Student: The target is the bifunctional transcriptional activator/DNA repair enzyme Ada from Diorhabda.

Target sequence: MFQYVVTKITSHEYGQNPNLIIHGKIITKYGPCLLAITDEEKLCFVYFCEDYNLGFKELKNIYPLSNYTLNDQIIGRFVHYFEMNATGIIHLQLKGTNFQMKVWEYLLSIQRGSTVSYEEVAKGIGNPRGSRAAANAISKNNIAYFVPCHRVISKNHNLNKYRWGVEIKKLILCEEMMNSFKN

Starting binder: MSKEEEKQYEDMKIIILSLGEDVGENIEEIEEYLKKRPTMEKLLELFEKLFKKFKKKFKKKRQ

Predicted complex (target, then binder):
């Protein structure tokens, strides 16, 4: 179980790019992943992708004014957080609208091995009729796994949407559920 | 069963059906089995079997 410390950057503030972003590739049991941290060691991007260059393009779209350093050794130290017994304090940098940040922060409260519906997320942020808007915000999450959008399912309880593909969503969620029942 | 246990049970049924579809199992047979309200232990057995097949399928796609 992680504890989170969150730094928020609104998407319309042009001076809110970190000076330096360190990025690199890790291989997780859910697939290859581009992971990036700021020079203050805040996790700002986790993106499952087979093609690193496509992931890096997405990262640059979010932080177009930052400088970038590739460092697989520094980034590789994050691989242990993908183990089911991993704990610790995760420093996050979220960038988006105020509504998106409300949604993403709510996701941080969903415990491993549990799910909520999109409607529950909408209720949880004080907008009970806004499940479609909540779903859209969830689809824009830039930090896979640690911001646990994989734990949100539709009101018909299906698993048909995930920014990085339904198979990865199922792998993560099922590992979490398996671990939850054995403990 | 508590409300939390009932939610876990219902979530497990949904996951079982989704995994079954992915690995090409007979969904109608799985649905019939789930209608009989098996114990959580038996649900977990089926879940583990399906998830092992799903993981094998995922590894093959990545090779």
């Amino acid at each position: 179980m992680f504890q989170y410390v969150v730094t928020k950057i609104t998407s319309h503030e042009y001076g809110q790019n970190p000076n330096l972003i360190i990025h690199g590739k890790i291989i997780t049991k859910y697939g290859p992943c581009l992971l990036a941290i700021t020079d203050e060691e805040k996790l700002c991007f986790v993106y499952f992708c087979e093609d690193y260059n496509l992931g890096f393009k997405e990262l640059k779209n979010i932080y177009p004014l930052s400088n970038y350093t590739l460092n697989d050794q520094i980034i590789g130290r994050f691989v242990h957080y993908f183990e089911m017994n991993a704990t610790g304090i995760i420093h996050l940098q979220l960038k988006g609208t105020n509504f998106q940040m409300k949604v993403w922060e709510y996701l941080l409260s969903i415990q491993r091995g549990s799910t909520v519906s999109y409607e529950e997320v909408a209720k949880g942020i004080g907008n009970p009729r806004g499940s479609r808007a909540a779903a859209n915000a969830i689809s824009k999450n830039n930090i896979a796994y640690f911001v646990p959008c994989h734990r949100v399912i539709s009101k018909n309880h299906n698993l048909n949407k995930y920014r990085w593909g339904v198979e990865i969503k199922k792998l993560i969620l099922c590992e979490e559920m398996m671990n939850s029942f054995k403990n | 069963m508590s409300k939390e246990e009932e939610k876990q049970y219902e979530d497990m049924k949904i996951i079982i059906l989704s995994l079954g579809e992915d690995v090409g199992e007979n969904i109608e047979e799985i649905e019939e089995y789930l209608k009989k309200r098996p114990t959580m232990e038996k649900l977990l057995e089926l879940f583990e079997k399906l998830f092992k097949k799903f993981k094998k399928k995922f590894k093959k796609k990545r090779q």

All structures and binding outcomes here are computed predictions, not measurements.

Binder Lys7, in helix 1, hydrogen-bonds to target Thr115. What does swapping Lys7 to Asp do?

Tutor: The variant ranks about the same, so the starting binder remains the parent, the design that swaps are made on. Asp7 loses those bonds and sits near the like-charged target Glu120, which suggests the lysine is dispensable.

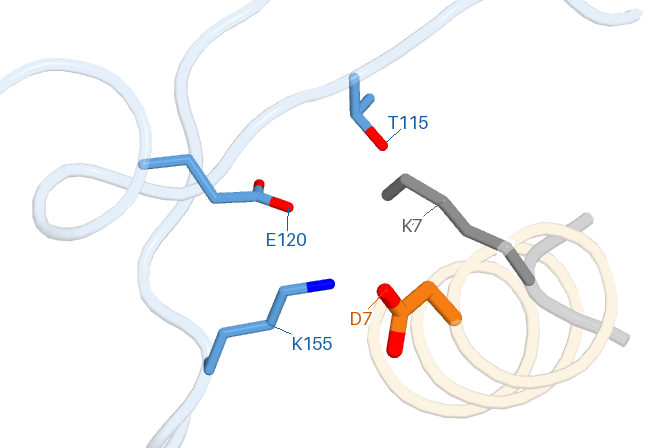
Lys7 to Asp, with the old side chain gray, the new one orange, and target Thr115, Glu120 and Lys155 blue. In every panel, a dashed line is a polar contact in that particular model; a bond that most other predictions lack is treated as absent in the text.

Student: In binder helix 3, Phe47 rests against target Cys174 and Met178, while Lys55 grazes target Leu171. What about Phe47 to Pro with Lys55 to Met?

Tutor: That ranks far lower, and no reliable binding arrangement emerges. Proline probably disrupts the helix as well as removing the ring, though the two swaps aren't separated.

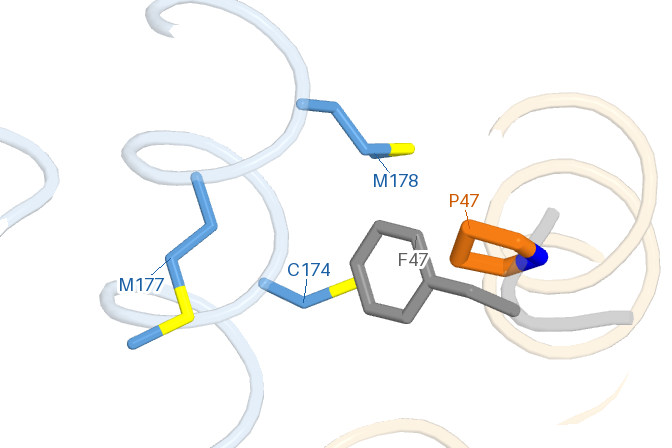
Phe47 to Pro, beside target Cys174, Met177 and Met178.

Student: Binder Asp11 hydrogen-bonds to target Thr115, and binder Asp22 forms a salt bridge with target Lys170. How do Asp11 to Glu and Asp22 to Lys fare?

Tutor: Together they are computed to be highly unfavorable. The binder can't be placed with confidence. A lysine facing Lys170 could turn attraction into repulsion, but the longer Glu11 may also contribute.

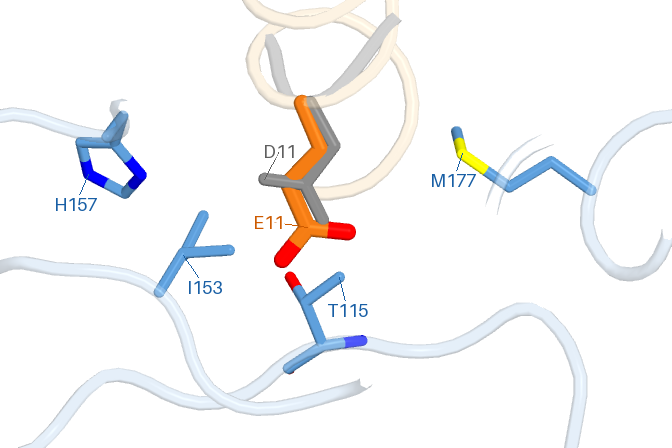
Asp11 to Glu, overlaid on the parent's pose near target Thr115, Ile153 and His157.

Student: And Leu44 to Val, where the leucine touches target Phe181?

Tutor: The ranking hardly moves. Valine still reaches Phe181, and binder Phe47 now touches it too, so the smaller side chain seems adequate.

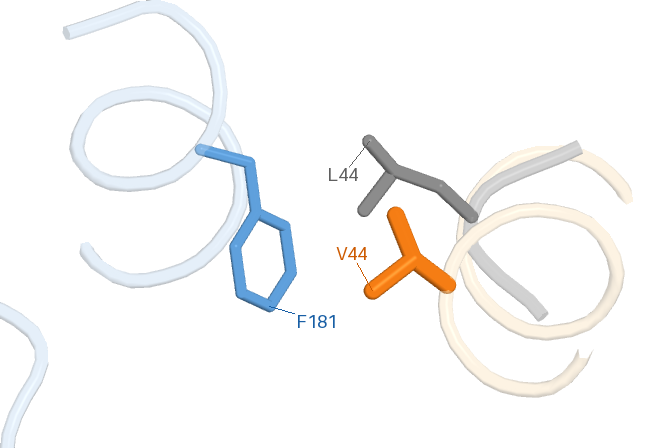
Leu44 to Val, next to target Phe181.

Student: Binder Phe54 lies against target Glu167, Lys170 and Leu171. What if Phe54 to Asp accompanies Asp11 to Ser, at the Thr115 contact?

Tutor: The variant ranks worse. The binder shifts, with Ser11 hydrogen-bonding to Thr115 and Asp54 forming a salt bridge to Lys170 close to the negative Glu167. Those polar contacts may not repay the lost aromatic packing, although either swap could be responsible.

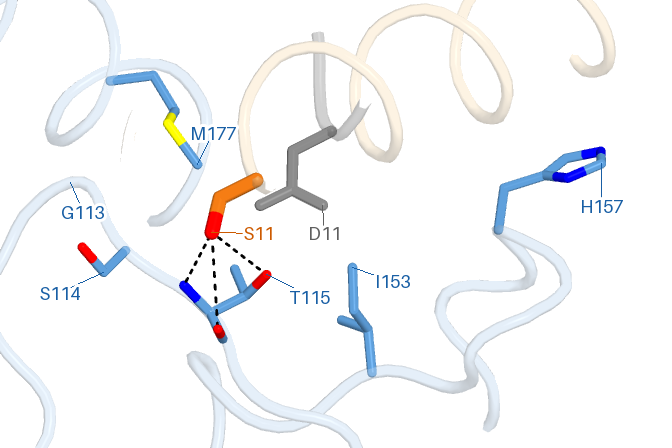
Asp11 to Ser, with target Ser114, Thr115 and their neighbors.

Student: Binder Leu19 contacts target Cys174, and binder Arg62 pairs with target Glu50. What comes of Leu19 to Met plus Arg62 to Leu?

Tutor: They are expected to reduce affinity. Met19 still meets Cys174, while Leu62 gives up the salt bridge and only brushes Glu50. These contacts alone don't settle which swap is costly.

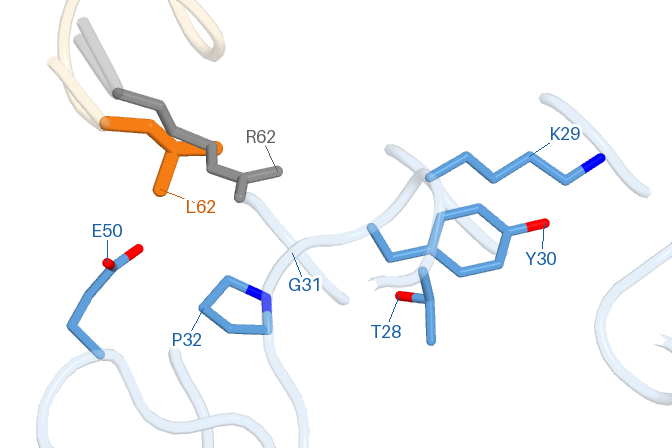
Arg62 to Leu, near target Tyr30 and Glu50.

Student: Suppose Leu44 to Val, by target Phe181, comes with Phe54 to Leu, replacing the ring on target Glu167, Lys170 and Leu171.

Tutor: This ranks lower. Val44 keeps its contact, but Leu54 scarcely reaches Lys170 and Leu171. Since the valine alone is neutral, thinner packing at position 54 is the likely cause.

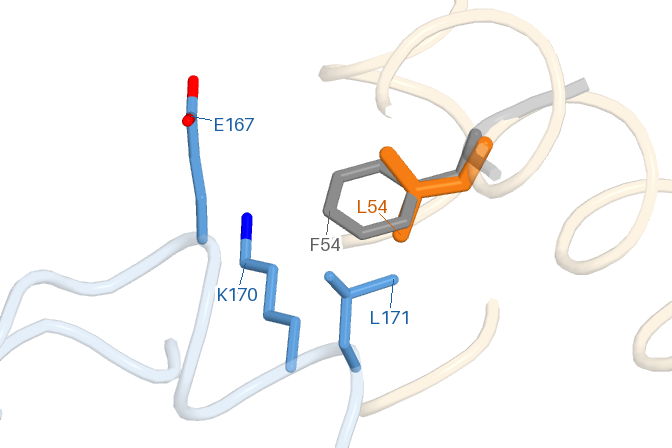
Phe54 to Leu, facing target Glu167, Lys170 and Leu171.

Student: What does Phe47 to Glu do by itself, where the ring covers target Cys174 and Met178?

Tutor: It ranks far worse. Glu47 touches Met178 but loses Cys174. Putting a charge on this nonpolar patch probably costs hydration as well as packing.

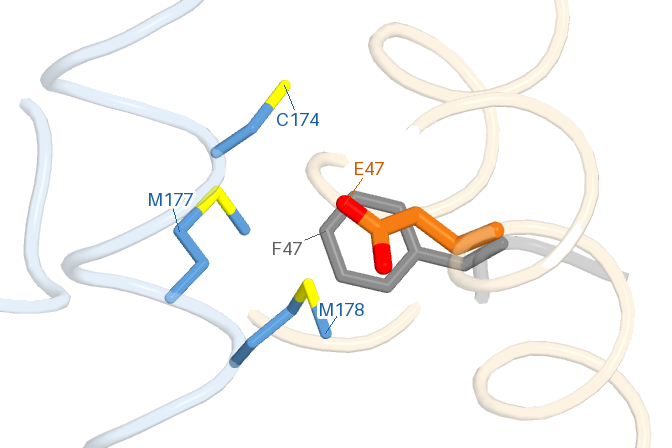
Phe47 to Glu, beside target Cys174, Met177 and Met178.

Student: How about Lys55 to Arg, at the edge of target Leu171, with Arg62 to Ser, at the salt bridge to target Glu50?

Tutor: Predicted affinity is essentially unchanged. Arg55 also just skims Leu171, and Ser62 has no lasting contact. The bridge looks expendable, which casts suspicion on Met19 in the earlier pair without proving it responsible.

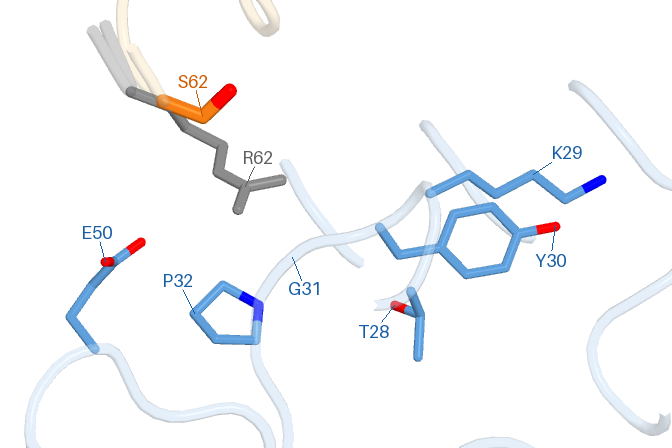
Arg62 to Ser, near target Tyr30 and Glu50.

Student: Binder Phe58 sits on target Glu167, Ile168 and Leu171. What happens with Phe58 to Ile and, at the Thr115 contact, Lys7 to Tyr?

Tutor: The variant ranks about level with the parent. Tyr7 finds no stable partner, and Ile58 retains only Glu167. Both ends of the interface appear tolerant of lost contacts.

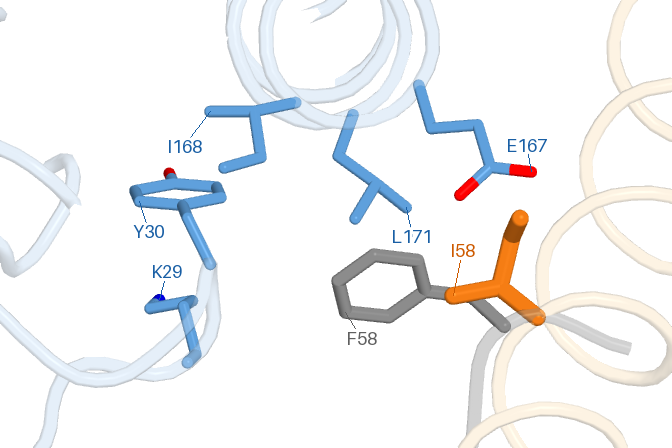
Phe58 to Ile, with target Glu167, Ile168 and Leu171.

Student: And Lys7 to Phe with Phe47 to Ala, changing the partners of target Thr115 and of target Cys174 and Met178?

Tutor: That is expected to reduce affinity sharply. Phe7 makes no persistent contact, and Ala47 hardly reaches Met178. Because position 7 tolerates other swaps, losing the ring at 47 is the likelier cause.

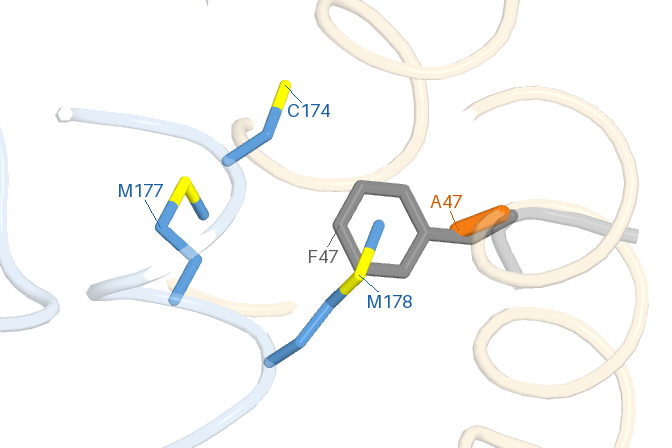
Phe47 to Ala, beside target Cys174, Met177 and Met178.

Student: Binder Ile14 leans on target His157. What if Ile14 to Ala joins Phe54 to Leu, at the patch around target Leu171?

Tutor: The pair ranks far lower. Ala14 still touches His157, and Leu54 holds only Leu171. The drop exceeds that of the other Leu54 variant, hinting that bulk at position 14 matters too.

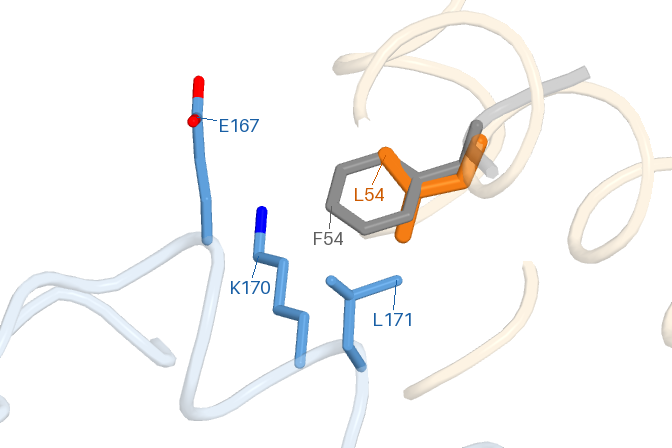
Phe54 to Leu, by target Glu167, Lys170 and Leu171.

Student: What about Phe54 to Ile alone, against target Glu167, Lys170 and Leu171?

Tutor: It is computed to be unfavorable. Ile54 keeps just a glancing contact with Leu171, and binder Phe58 loses target Ile168. Hydrophobicity alone seems insufficient here without the ring's reach.

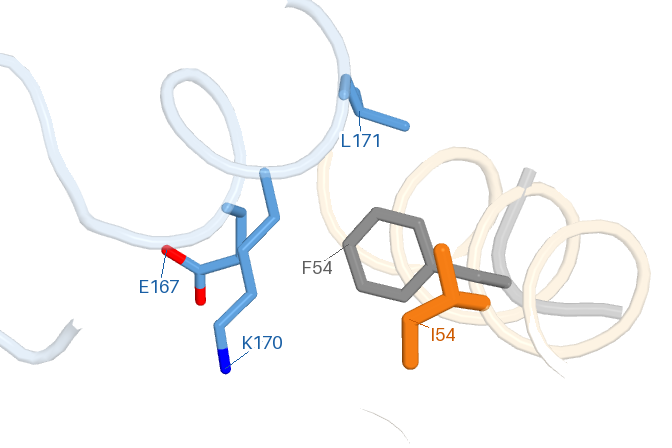
Phe54 to Ile, facing target Glu167, Lys170 and Leu171.

Student: Binder Ile15 contacts target Leu159 and Met177. How does Ile15 to Leu fare?

Tutor: It ranks higher and becomes the parent. Leu15 keeps Met177 and trades Leu159 for target Leu173 and Cys174. Branching farther from the backbone probably fits the same nonpolar volume more snugly against the target helix.

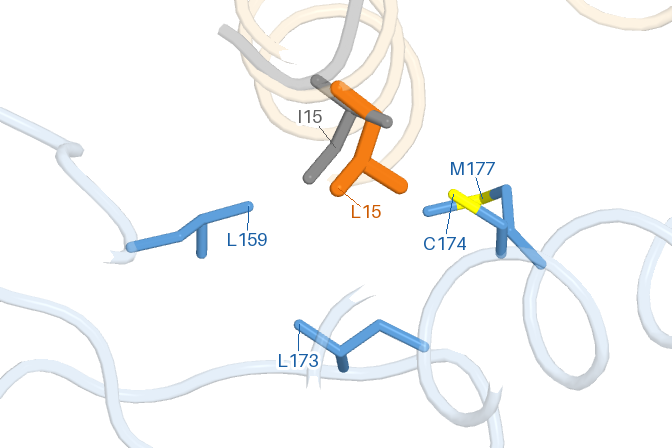
Ile15 to Leu, among target Leu159, Leu173, Cys174 and Met177.

Student: On that parent, what do Phe58 to Val and Arg62 to Glu do? The ring meets target Glu167, Ile168 and Leu171, and the arginine pairs with target Glu50.

Tutor: They make little difference to the ranking and aren't kept. Val58 only grazes Glu167 and Leu171, and Glu62 lies near the like-charged Glu50. This end of the binder again seems forgiving.

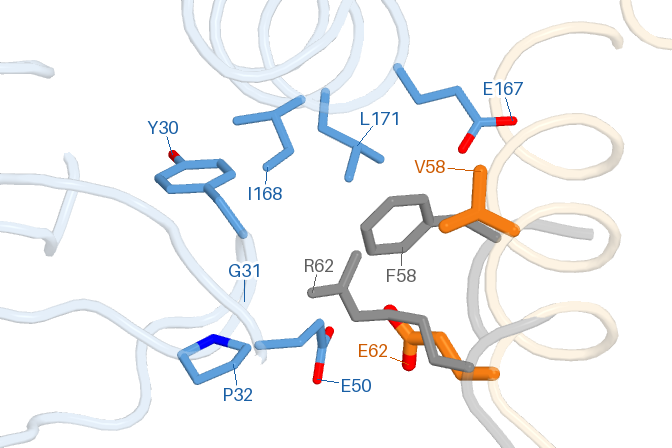
Phe58 to Val and Arg62 to Glu, near target Glu50, Glu167, Ile168 and Leu171.

Student: And Leu44 to Phe, at target Phe181, with Arg62 to His, at the Glu50 bridge?

Tutor: These are expected to enhance affinity, and both carry forward. Phe44 spans target Met178, Phe181 and Lys182, while His62 merely brushes target Glu50 and Glu167. The ring's wider coverage is a plausible explanation, though neither swap is tested alone.

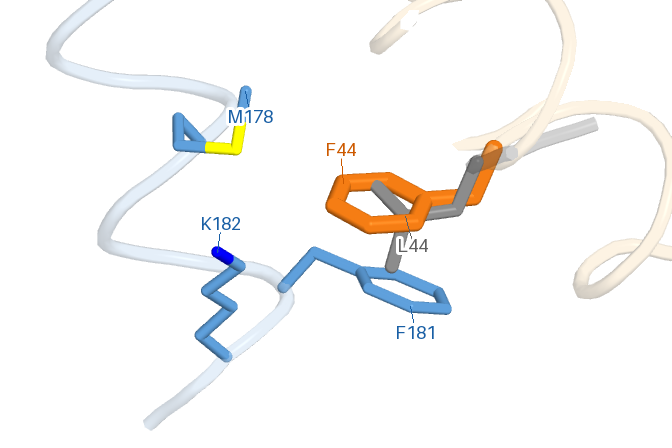
Leu44 to Phe, beside target Met178, Phe181 and Lys182.

Student: In this parent, Leu19 touches target Lys170 and Cys174, and binder Lys59 has no regular partner. What about Leu19 to Ile with Lys59 to Tyr?

Tutor: The variant ranks better, so both stay. Ile19 keeps the same partners, and Tyr59 hydrogen-bonds to the backbone of target Lys29, while binder Leu17 and Ser18 lose some contacts. The new bond to that loop may help, as may isoleucine's shape, but their shares are unknown.

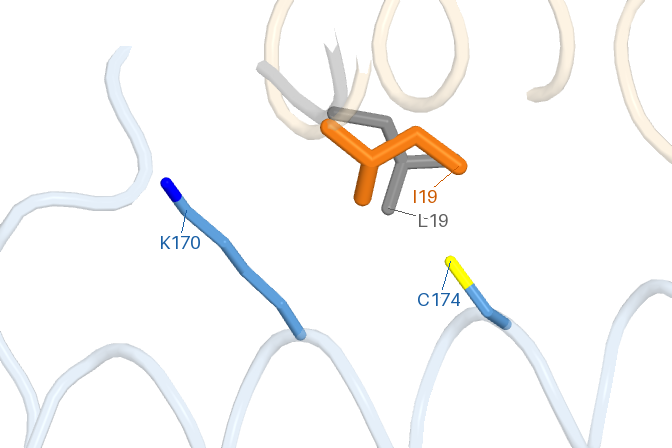
Leu19 to Ile, next to target Lys170 and Cys174.

Student: Which design comes out best overall?

Tutor: That one, carrying Ile15 to Leu, Leu19 to Ile, Leu44 to Phe, Lys59 to Tyr and Arg62 to His. It ranks far higher than the start, and its interface is predicted with confidence.

Final binder: MSKEEEKQYEDMKILILSIGEDVGENIEEIEEYLKKRPTMEKLFELFEKLFKKFKKKFYKKHQ

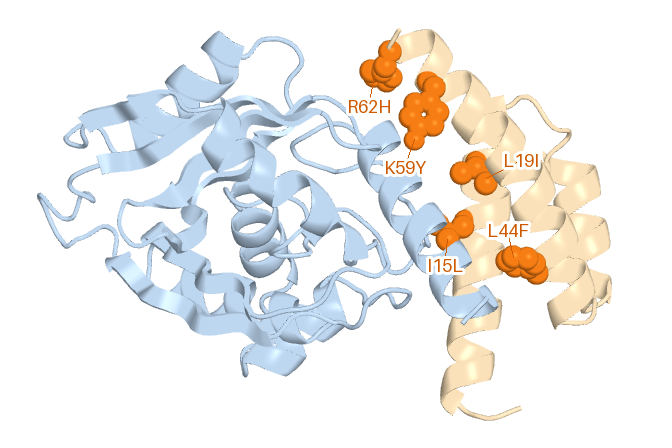
The final complex, with the target pale blue, the binder pale orange and the changed side chains as orange spheres.

Student: So what does this target want from a binder?

Tutor: The predictions favor broad nonpolar coverage of the target helix from Glu167 to Lys182, supplied by binder helices 1 and 3. On the binder, they favor phenylalanine at 47 and 54 and leucine at 15, each supported by a single swap. Phe44, Ile19 and Tyr59 belong to favorable pairs, and Ile14 probably needs its bulk. Binder Phe51 also lies on that helix but is untested.

Keeping binder Asp22 opposite target Lys170, and Asp11 by target Thr115, looks prudent, though that evidence comes from paired swaps. Binder positions 7, 58 and 62 accept varied side chains. The predictions argue against proline, alanine or an acid at 47, and against trading the ring at 54 for an aliphatic or acidic side chain.